# Fitting an antibody to an acidic, tryptophan-bearing surface

The target was a glutaredoxin-like domain (DUF836) from the pseudomallei group. Its binding site posed a mixed chemical problem: an aromatic and greasy patch lay beside acidic and basic side chains. A binder had to cover the first without leaving the charges of the second unpaired.

All the structures and all the binding outcomes below were calculated, and none was measured in a laboratory.

Target: MSSAARFTLYGRGWCHLCDDMRDALAPVAAEFSAGVDYVDIDADPALVARYDEDVPVLLLDGIEVCRHRFDDARVREALARRAP

Starting antibody Fv, heavy then light chain: VH: EVQLVESGPALVKPTQTLTLTCSFSGFSLSDSRIGVSWIRQPPGKALEWLALIKVLSSPDYITYSSSLKTRLTISKDTSKSQVVLTMTNMDPVDTATYYCARGVEISHRSGPAFDLWGRGTLVTVSS VL: QPVLTQPPSASGTPGQRVTISCSGSSSNIGVYRVSWYQQVPGTAPKLLIYGNSNRPSGVPDRFSGSKSATSASLAISGLQSEDEADYYCAAQDLSNPFALVFGGGTKLTVL

A model of the two together, with the target as the first chain:
């Protein structure tokens, strides 16, 4: 495990739910000094094939936490379990 | 009232830089769901998309037509509710009506569509 | 050359049904949803169809859209003289997914 938590958010440029999740995640990630990698699935045909109808999908350190809508409780719980 | 209005010179000389302003009201570019594009139409010809500016959480997303990207710059002035397009090295083939248009995803997974257009401004590049 | 191909013209008589095709590829219509625009000569384009088949408020239900594989179709039933206009399809393309590429346009004449 690296020194800081890292989120991956799979989304796309024209996506209301993706925008909502990004906005909701930003303050929580800042509170925990976590990095956020936004991945636009439209840049990669394999990602489109996997996630097309499922975006947004949020992972913490490679493990899915929630999808479609931001789940504050699950995100905070996942962050808490990560920290010893 | 929700609208966009294009403004700029009606006539430019070859090699000059064109600056066009899109003034809008009734919505905000701070809304991350909205993008503003420039689209042109030479007389009697098809629509051609030129550029987009879209506010994301950070940073703003900007992209251009691949064939014209070295000549185009798009920027915003949120305090004036304006988007500005600059196109360098104008040539007579660039004579067209230039539109600004609002792009949005109207419903979940509908993809973007231009739901609101300005009336357009004709720019003639004299030879 | 437009990435999306439309017939340059179409025609019909009042009351008929007319279809306008839009042929794309696996990198655009095959992946992304289609919008359609009506442009009455001398005016700005107007959104007619979005998301393949949805009509915005104020667009009559005699306009309909569909998509199959890499092609899209606009149908106008009960054709009226005011439908005489240019019609453009548009879609995203994988080469620049934030942008819309337009078809070459179809001039519809009502006879």
């Amino acid at each position: 495990m690296s020194s800081a938590a890292r989120f991956t958010l799979y989304g796309r440029g024209w996506c209301h739910l993706c925008d909502d999740m990004r906005d909701a995640l930003a303050p929580v990630a800042a509170e925990f000094s976590a990095g956020v990698d936004y991945v636009d699935i439209d840049a990669d045909p394999a990602l489109v094939a996997r996630y097309d109808e499922d975006v947004p999908v949020l992972l913490l350190d490679g493990i899915e936490v929630c999808r479609h809508r931001f789940d504050d409780a699950r995100v905070r719980e996942a962050l808490a379990r990560r920290a010893p | 009232e929700v609208q966009l209005v294009e403004s700029g010179p009606a006539l430019v000389k070859p090699t000059q830089t064109l600056t066009l302003t899109c003034s809008f009201s009734g919505f905000s570019l701070s809304d991350s769901r909205i993008g503003v594009s420039w689209i042109r139409q030479p007389p009697g010809k098809a629509l051609e998309w030129l550029a987009l500016i879209k506010v994301l959480s950070s940073p703003d997303y900007i992209t251009y037509s691949s064939s014209l990207k070295t000549r185009l710059t798009i920027s915003k002035d949120t305090s004036k509710s304006q988007v500005v397009l600059t196109m360098t090295n104008m040539d007579p083939v660039d004579t067209a009506t230039y539109y600004c248009a609002r792009g949005v995803e109207i419903s979940h997974r509908s993809g973007p569509a231009f739901d609101l257009w300005g009336r357009g401004t004709l720019v003639t590049v004299s030879s | 050359q437009p990435v999306l191909t439309q017939p340059p013209s179409a025609s019909g008589t009042p009351g008929q049904r007319v279809t306008i095709s839009c042929s794309g590829s696996s990198s655009n219509i095959g992946v992304y949803r289609v919008s359609w625009y009506q442009q009455v000569p001398g005016t700005a384009p107007k959104l007619l169809i979005y998301g393949n088949s949805n009509r915005p408020s104020g667009v009559p239900d005699r306009f309909s859209g569909s998509k199959s594989a890499t092609s899209a179709s606009l149908a106008i039933s009960g054709l009226q003289s005011e439908d005489e206009a240019d019609y453009y399809c548009a879609a995203q393309d994988l080469s620049n997914p934030f942008a819309l590429v337009f078809g070459g346009g179809t001039k519809l004449t009502v006879l």

Binder residues carry the prefix H: (heavy) or L: (light), numbered sequentially along each chain; target residues are always called target residues. The site centred on target Trp14, between Gly13 and Cys15, with His16 and Leu17 alongside. Acidic Asp19, Asp23, Asp42, Asp52 and Glu53 surrounded it, with basic Arg12 and Arg22 among them. In the starting design, H:Leu52, H:Lys54 and H:Pro112 covered target Trp14, H:Glu105 held target His16, and L:Tyr32 met target Asp42. Each design below was compared with the baseline, the best design so far.

## 1. H:K54T

This substitution sat in CDR-H2. The design was predicted to bind much worse, so the baseline kept Lys. H:Lys54 had lain against target Trp14 while its side chain hydrogen-bonded to the backbone of target Gly13. The model could not place Thr54 with confidence. Thr is shorter and uncharged, so it probably could not replace Lys here.

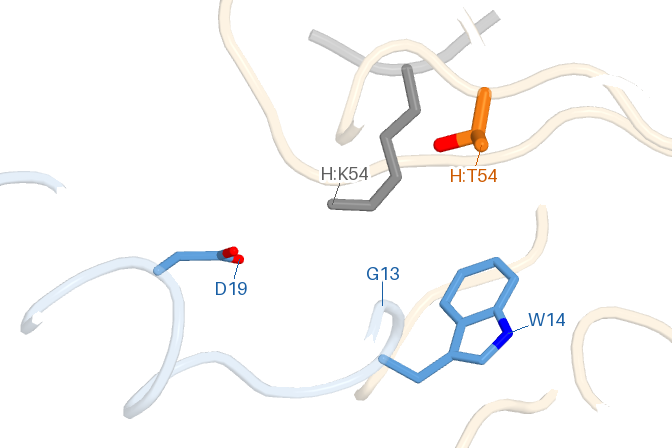
Close-up of H:K54T, with the old side chain in gray, the new one in orange and target Gly13, Trp14 and Asp19 in blue. Throughout, dashed lines are the polar contacts of just the one model drawn; the text follows the consensus of the predictions, so the two can differ.

## 2. L:F98M

This substitution was in CDR-L3. The modelled interaction got stronger, and Met98 was carried forward. L:Phe98 had touched target Gly13 and hydrogen-bonded through its own backbone to target Trp14. Met kept both contacts and added side-chain contact with target Trp14. A likely reason is that the flexible, nonpolar Met side chain suited the tryptophan surface.

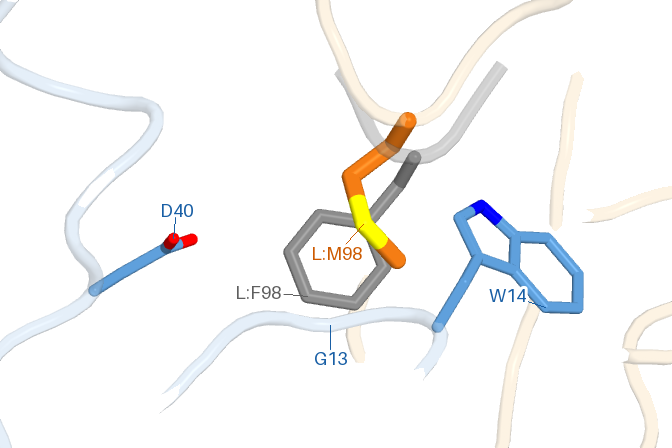
Close-up of L:F98M beside target Gly13, Trp14 and Asp40.

## 3. H:G35V and H:L56Q

One substitution fell in CDR-H1 and the other in CDR-H2. Together they were computed to be strongly unfavorable, and neither was kept. H:Gly35 had only grazed target Trp14, and H:Leu56 had no lasting contact with the target. Neither new side chain was placed confidently. Val is bulkier than Gly and may have caused crowding, but the pairing leaves each substitution's share unknown.

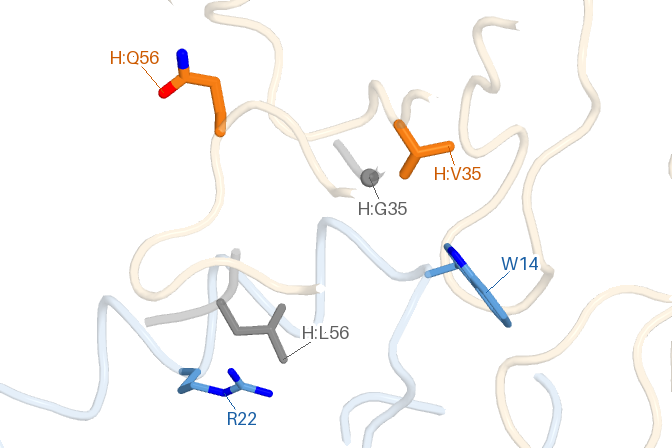
Close-up of H:G35V and H:L56Q near target Trp14 and Arg22.

## 4. H:L56R and L:R33H

These substitutions were in CDR-H2 and CDR-L1. The pair was expected to be a stronger binder, and both joined the baseline. Arg56 came close to target Arg22, a like charge that would not be expected to help by itself. At L:33, a salt bridge with target Glu53 gave way to a hydrogen bond from His. Elsewhere, H:Lys54 formed a salt bridge with target Asp19, H:Ser57 hydrogen-bonded to target Asp23, and the side chain of H:Glu105 hydrogen-bonded to the backbone of target Cys15. These new polar contacts may account for the gain, but credit cannot be divided between the two substitutions.

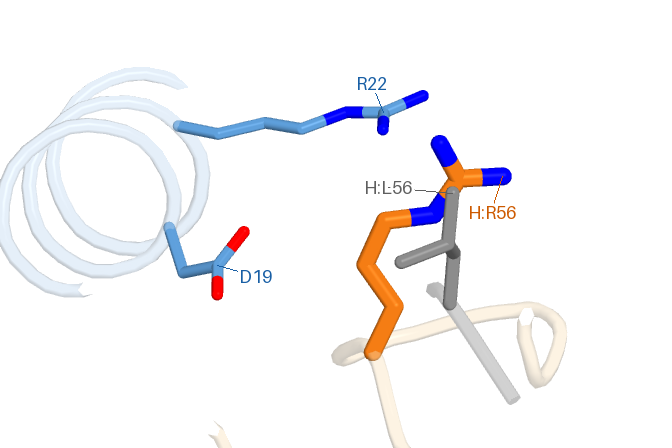
Close-up of H:L56R near target Asp19 and Arg22.

## 5. H:R109G

This substitution was in CDR-H3. It was predicted to bind better, and Gly109 was carried forward. H:Arg109 had touched target Cys15 and Glu53, with side-chain hydrogen bonds to the backbone of Glu53 and to His68. Gly gave these up, but its backbone hydrogen-bonded to target Arg12. Nearby, the side chain of H:His108 gained a hydrogen bond to the backbone of target Glu53, and H:Ser110 moved against Glu53; H:Glu105 lost its bond to target Cys15. Removing the large side chain may have let the neighboring residues come closer.

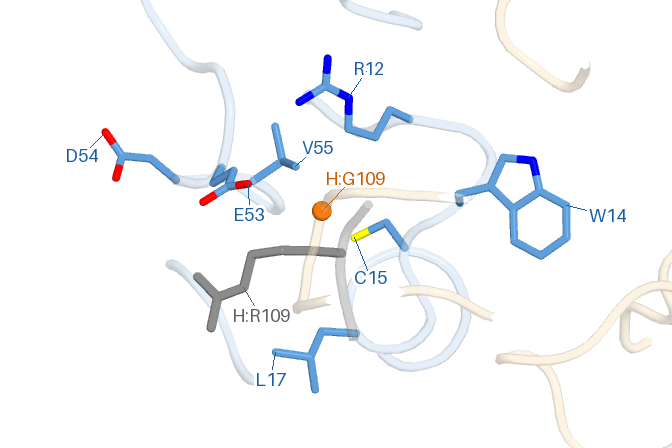
Close-up of H:R109G with target Arg12, Trp14, Cys15, Leu17, Glu53, Asp54 and Val55.

## 6. H:S32N

This CDR-H1 substitution was expected neither to help nor to hurt, and the baseline kept Ser. H:Ser32 had only brushed target His16 and Asp19. Asn lay against target His16, hydrogen-bonded to its backbone through the side chain, and also bonded to target Asp20. The contacts do not explain why these additions brought no predicted benefit.

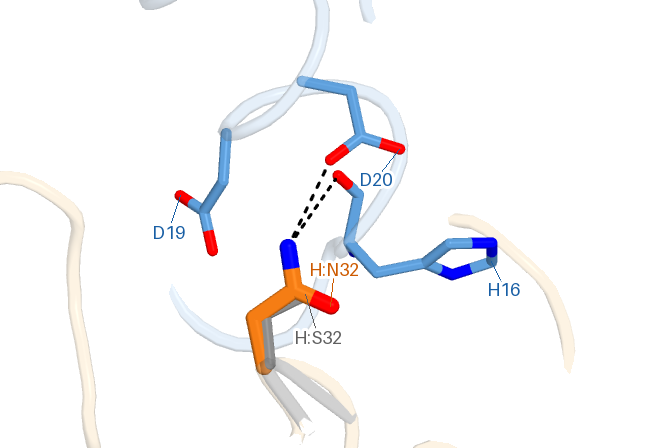
Close-up of H:S32N beside target His16, Asp19 and Asp20.

## 7. H:E105I

The substitution lay in CDR-H3. The modelled interaction became much weaker, and Glu was retained. H:Glu105 had touched target Trp14, Cys15 and His16, and its side chain hydrogen-bonded to both the backbone and the side chain of His16. Ile kept only the contact with Trp14. Neighbors suffered too: H:His108 left target Leu17, H:Gly109 lost its bond to target Arg12, and H:Ser110 lost a backbone pairing with target Trp14. Ile has no polar side-chain group, which probably explains the lost hold on His16.

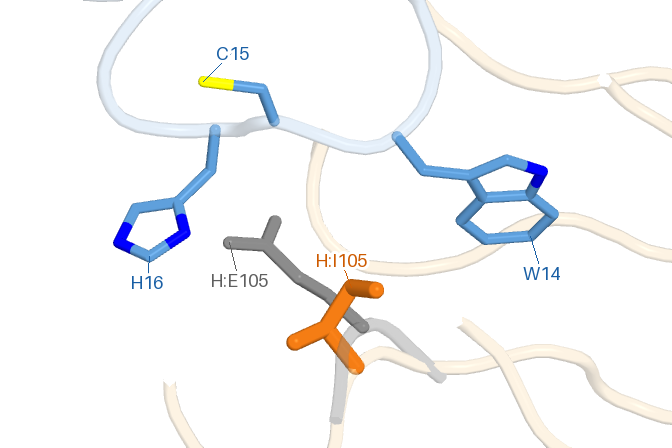
Close-up of H:E105I against target Trp14, Cys15 and His16.

## 8. H:V104F and L:Y32L

These substitutions were in CDR-H3 and CDR-L1. The design was computed to be far less favorable than the baseline, which did not change. At H:104, both Val and Phe only skimmed target Trp14. L:Tyr32 had covered target Asp42 and hydrogen-bonded to it, whereas Leu merely neared target Arg12. H:Ser110 also lost its contacts with target Glu53, and L:Met98 lost target Gly13. Losing the aromatic ring at L:32 may have mattered, but the larger side chain at H:104 could also be responsible.

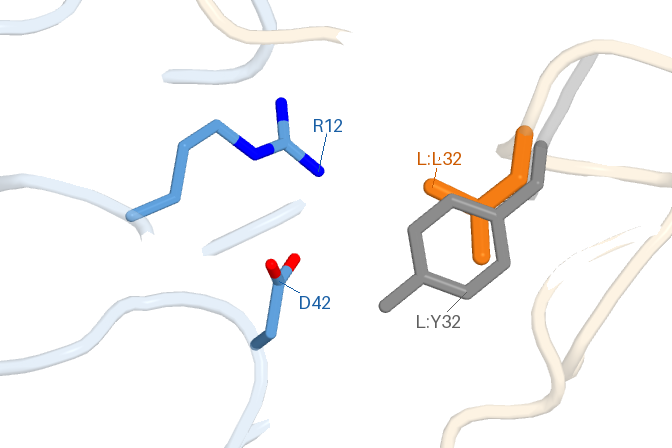
Close-up of L:Y32L near target Arg12 and Asp42.

## 9. H:S107N

This CDR-H3 substitution left predicted binding about level with the baseline, which kept Ser. H:Ser107 had hydrogen-bonded to target Glu53, while Asn only came near it. That hydrogen bond therefore seems to have contributed little in the model.

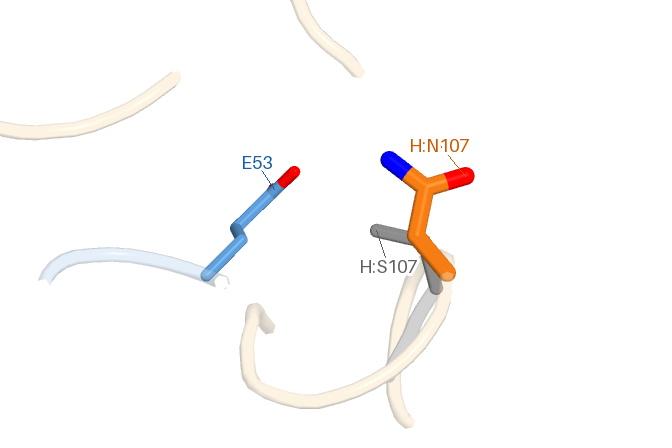
Close-up of H:S107N near target Glu53.

## 10. H:L52A

This substitution was in CDR-H2. It was expected to hurt, plainly though not drastically, and Leu stayed. H:Leu52 had rested against target Trp14; Ala made no lasting contact with the target. L:Met98 also lost its contacts with target Gly13 and Trp14, including the backbone hydrogen bond. Ala was probably too small to cover the tryptophan.

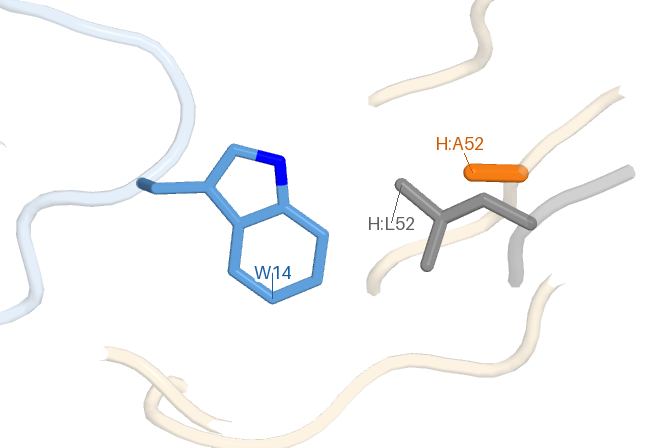
Close-up of H:L52A facing target Trp14.

## 11. L:H33R

This substitution returned CDR-L1 position 33 to its starting residue. The design was predicted to bind better, and Arg33 entered the baseline. His had by then only a marginal contact with target Glu53. Arg formed salt bridges with target Asp52 and Glu53, and lay against Glu53. The likely reason is charge: a positive side chain met two negative ones.

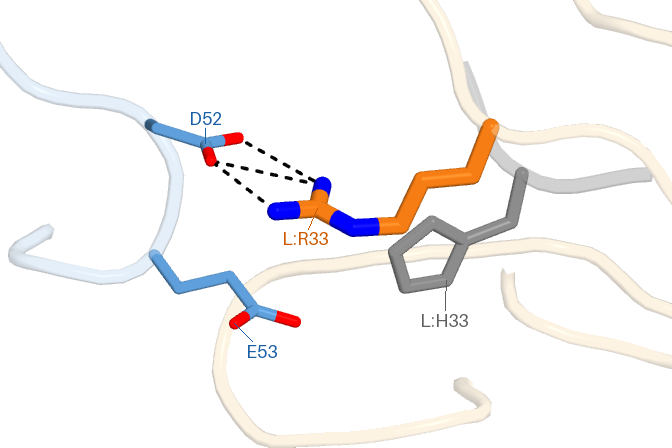
Close-up of L:H33R with target Asp52 and Glu53.

## 12. L:Y32F

This CDR-L1 substitution was computed to be neither more nor less favorable, so Tyr stayed. Phe lost the hydrogen bond to target Asp42 but still lay against it. L:Val31 reached target Pro45, while L:Arg33 came near the like charge of target Arg12. The shared aromatic ring may explain why Phe could stand in for Tyr.

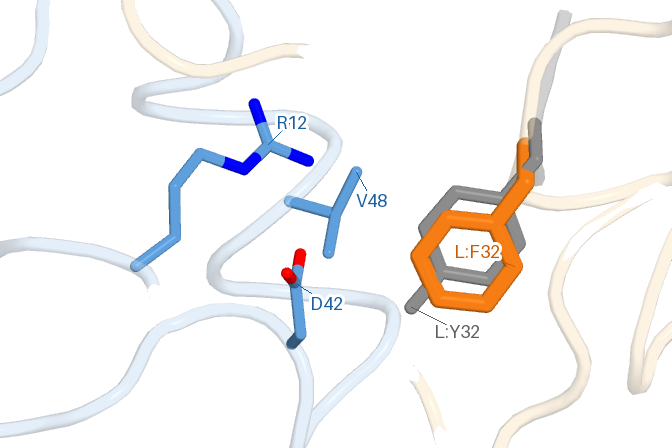
Close-up of L:Y32F near target Arg12, Asp42 and Val48.

## 13. H:K54R and L:M98Y

These substitutions were in CDR-H2 and CDR-L3. Together they were expected to make a much weaker binder, and neither was adopted. Arg54 reproduced the contacts of Lys with target Gly13, Trp14 and Asp19. Tyr98 kept target Gly13 but lost both the side-chain contact and the backbone hydrogen bond to target Trp14. That loss points toward Tyr98 as the likelier cause, without excluding Arg54.

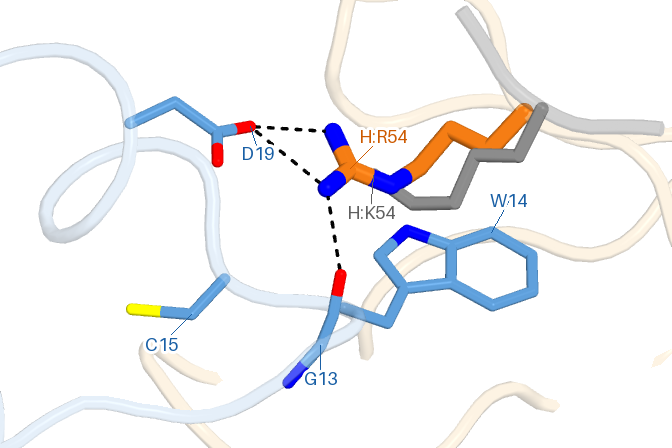
Close-up of H:K54R with target Gly13, Trp14, Cys15 and Asp19.

## 14. H:V36L

This CDR-H1 substitution produced no clear change in the modelled interaction, and the baseline kept Val. Neither side chain had a lasting contact with the target. H:Lys54 lost its hydrogen bond to the backbone of target Gly13, with no visible penalty. The similar size and greasiness of Val and Leu fit this result.

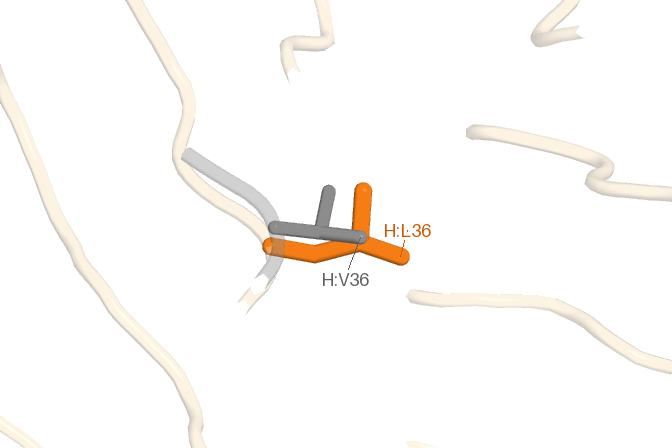
Close-up of H:V36L, with no target residue near enough to be drawn.

## 15. H:S57G

This CDR-H2 substitution was predicted to bind about as well as the baseline, which kept Ser. H:Ser57 had hydrogen-bonded to target Asp23; Gly, lacking a side chain to do so, only came near target Arg22. That single polar contact appears dispensable in the model.

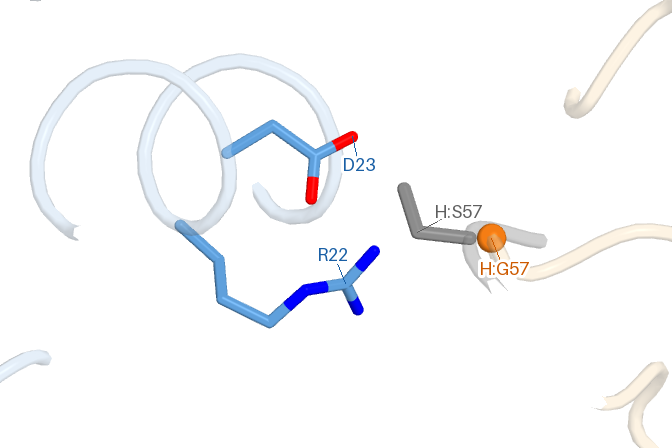
Close-up of H:S57G near target Arg22 and Asp23.

## The best design

The overall best was the baseline reached with L:H33R. It differed from the start by H:L56R, H:R109G and L:F98M, and was predicted to bind much better.

Final antibody Fv, heavy then light chain: VH: EVQLVESGPALVKPTQTLTLTCSFSGFSLSDSRIGVSWIRQPPGKALEWLALIKVRSSPDYITYSSSLKTRLTISKDTSKSQVVLTMTNMDPVDTATYYCARGVEISHGSGPAFDLWGRGTLVTVSS VL: QPVLTQPPSASGTPGQRVTISCSGSSSNIGVYRVSWYQQVPGTAPKLLIYGNSNRPSGVPDRFSGSKSATSASLAISGLQSEDEADYYCAAQDLSNPMALVFGGGTKLTVL

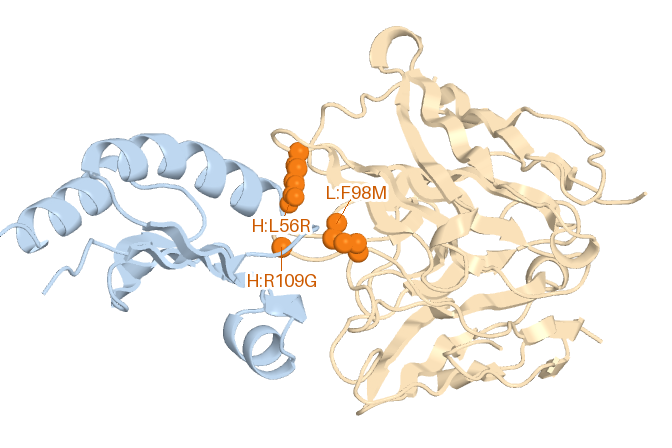
The whole final complex, with the target in pale blue, the binder in pale orange and the side chains that differ from the start as orange spheres.

## What this target wants from a binder

The predictions favor covering target Trp14 with nonpolar side chains: Leu at H:52, where Ala was too small, and Met at L:98, which outranked Phe. Tyr at L:98 is best avoided, though it was tried only alongside H:K54R. Lys suits H:54, beside target Trp14 and Asp19; Thr failed there, and Arg remains unresolved.

The predictions also favor Glu at H:105 to hold target His16, and Arg at L:33 to answer target Asp52 and Glu53. Gly at H:109 outranked a bulky Arg. An aromatic residue at L:32 looks sensible, since Tyr and Phe performed alike, while the case against Leu is clouded by its partner, H:V104F. Arg at H:56 came with a gain that cannot be assigned to it, and bulk at H:35 is a suspected risk, not an established one.

The tested changes at H:32, H:36, H:57 and H:107 made little difference, so adding or removing one hydrogen bond there is a poor guide to predicted strength. Whether any of these designs truly binds remains unknown.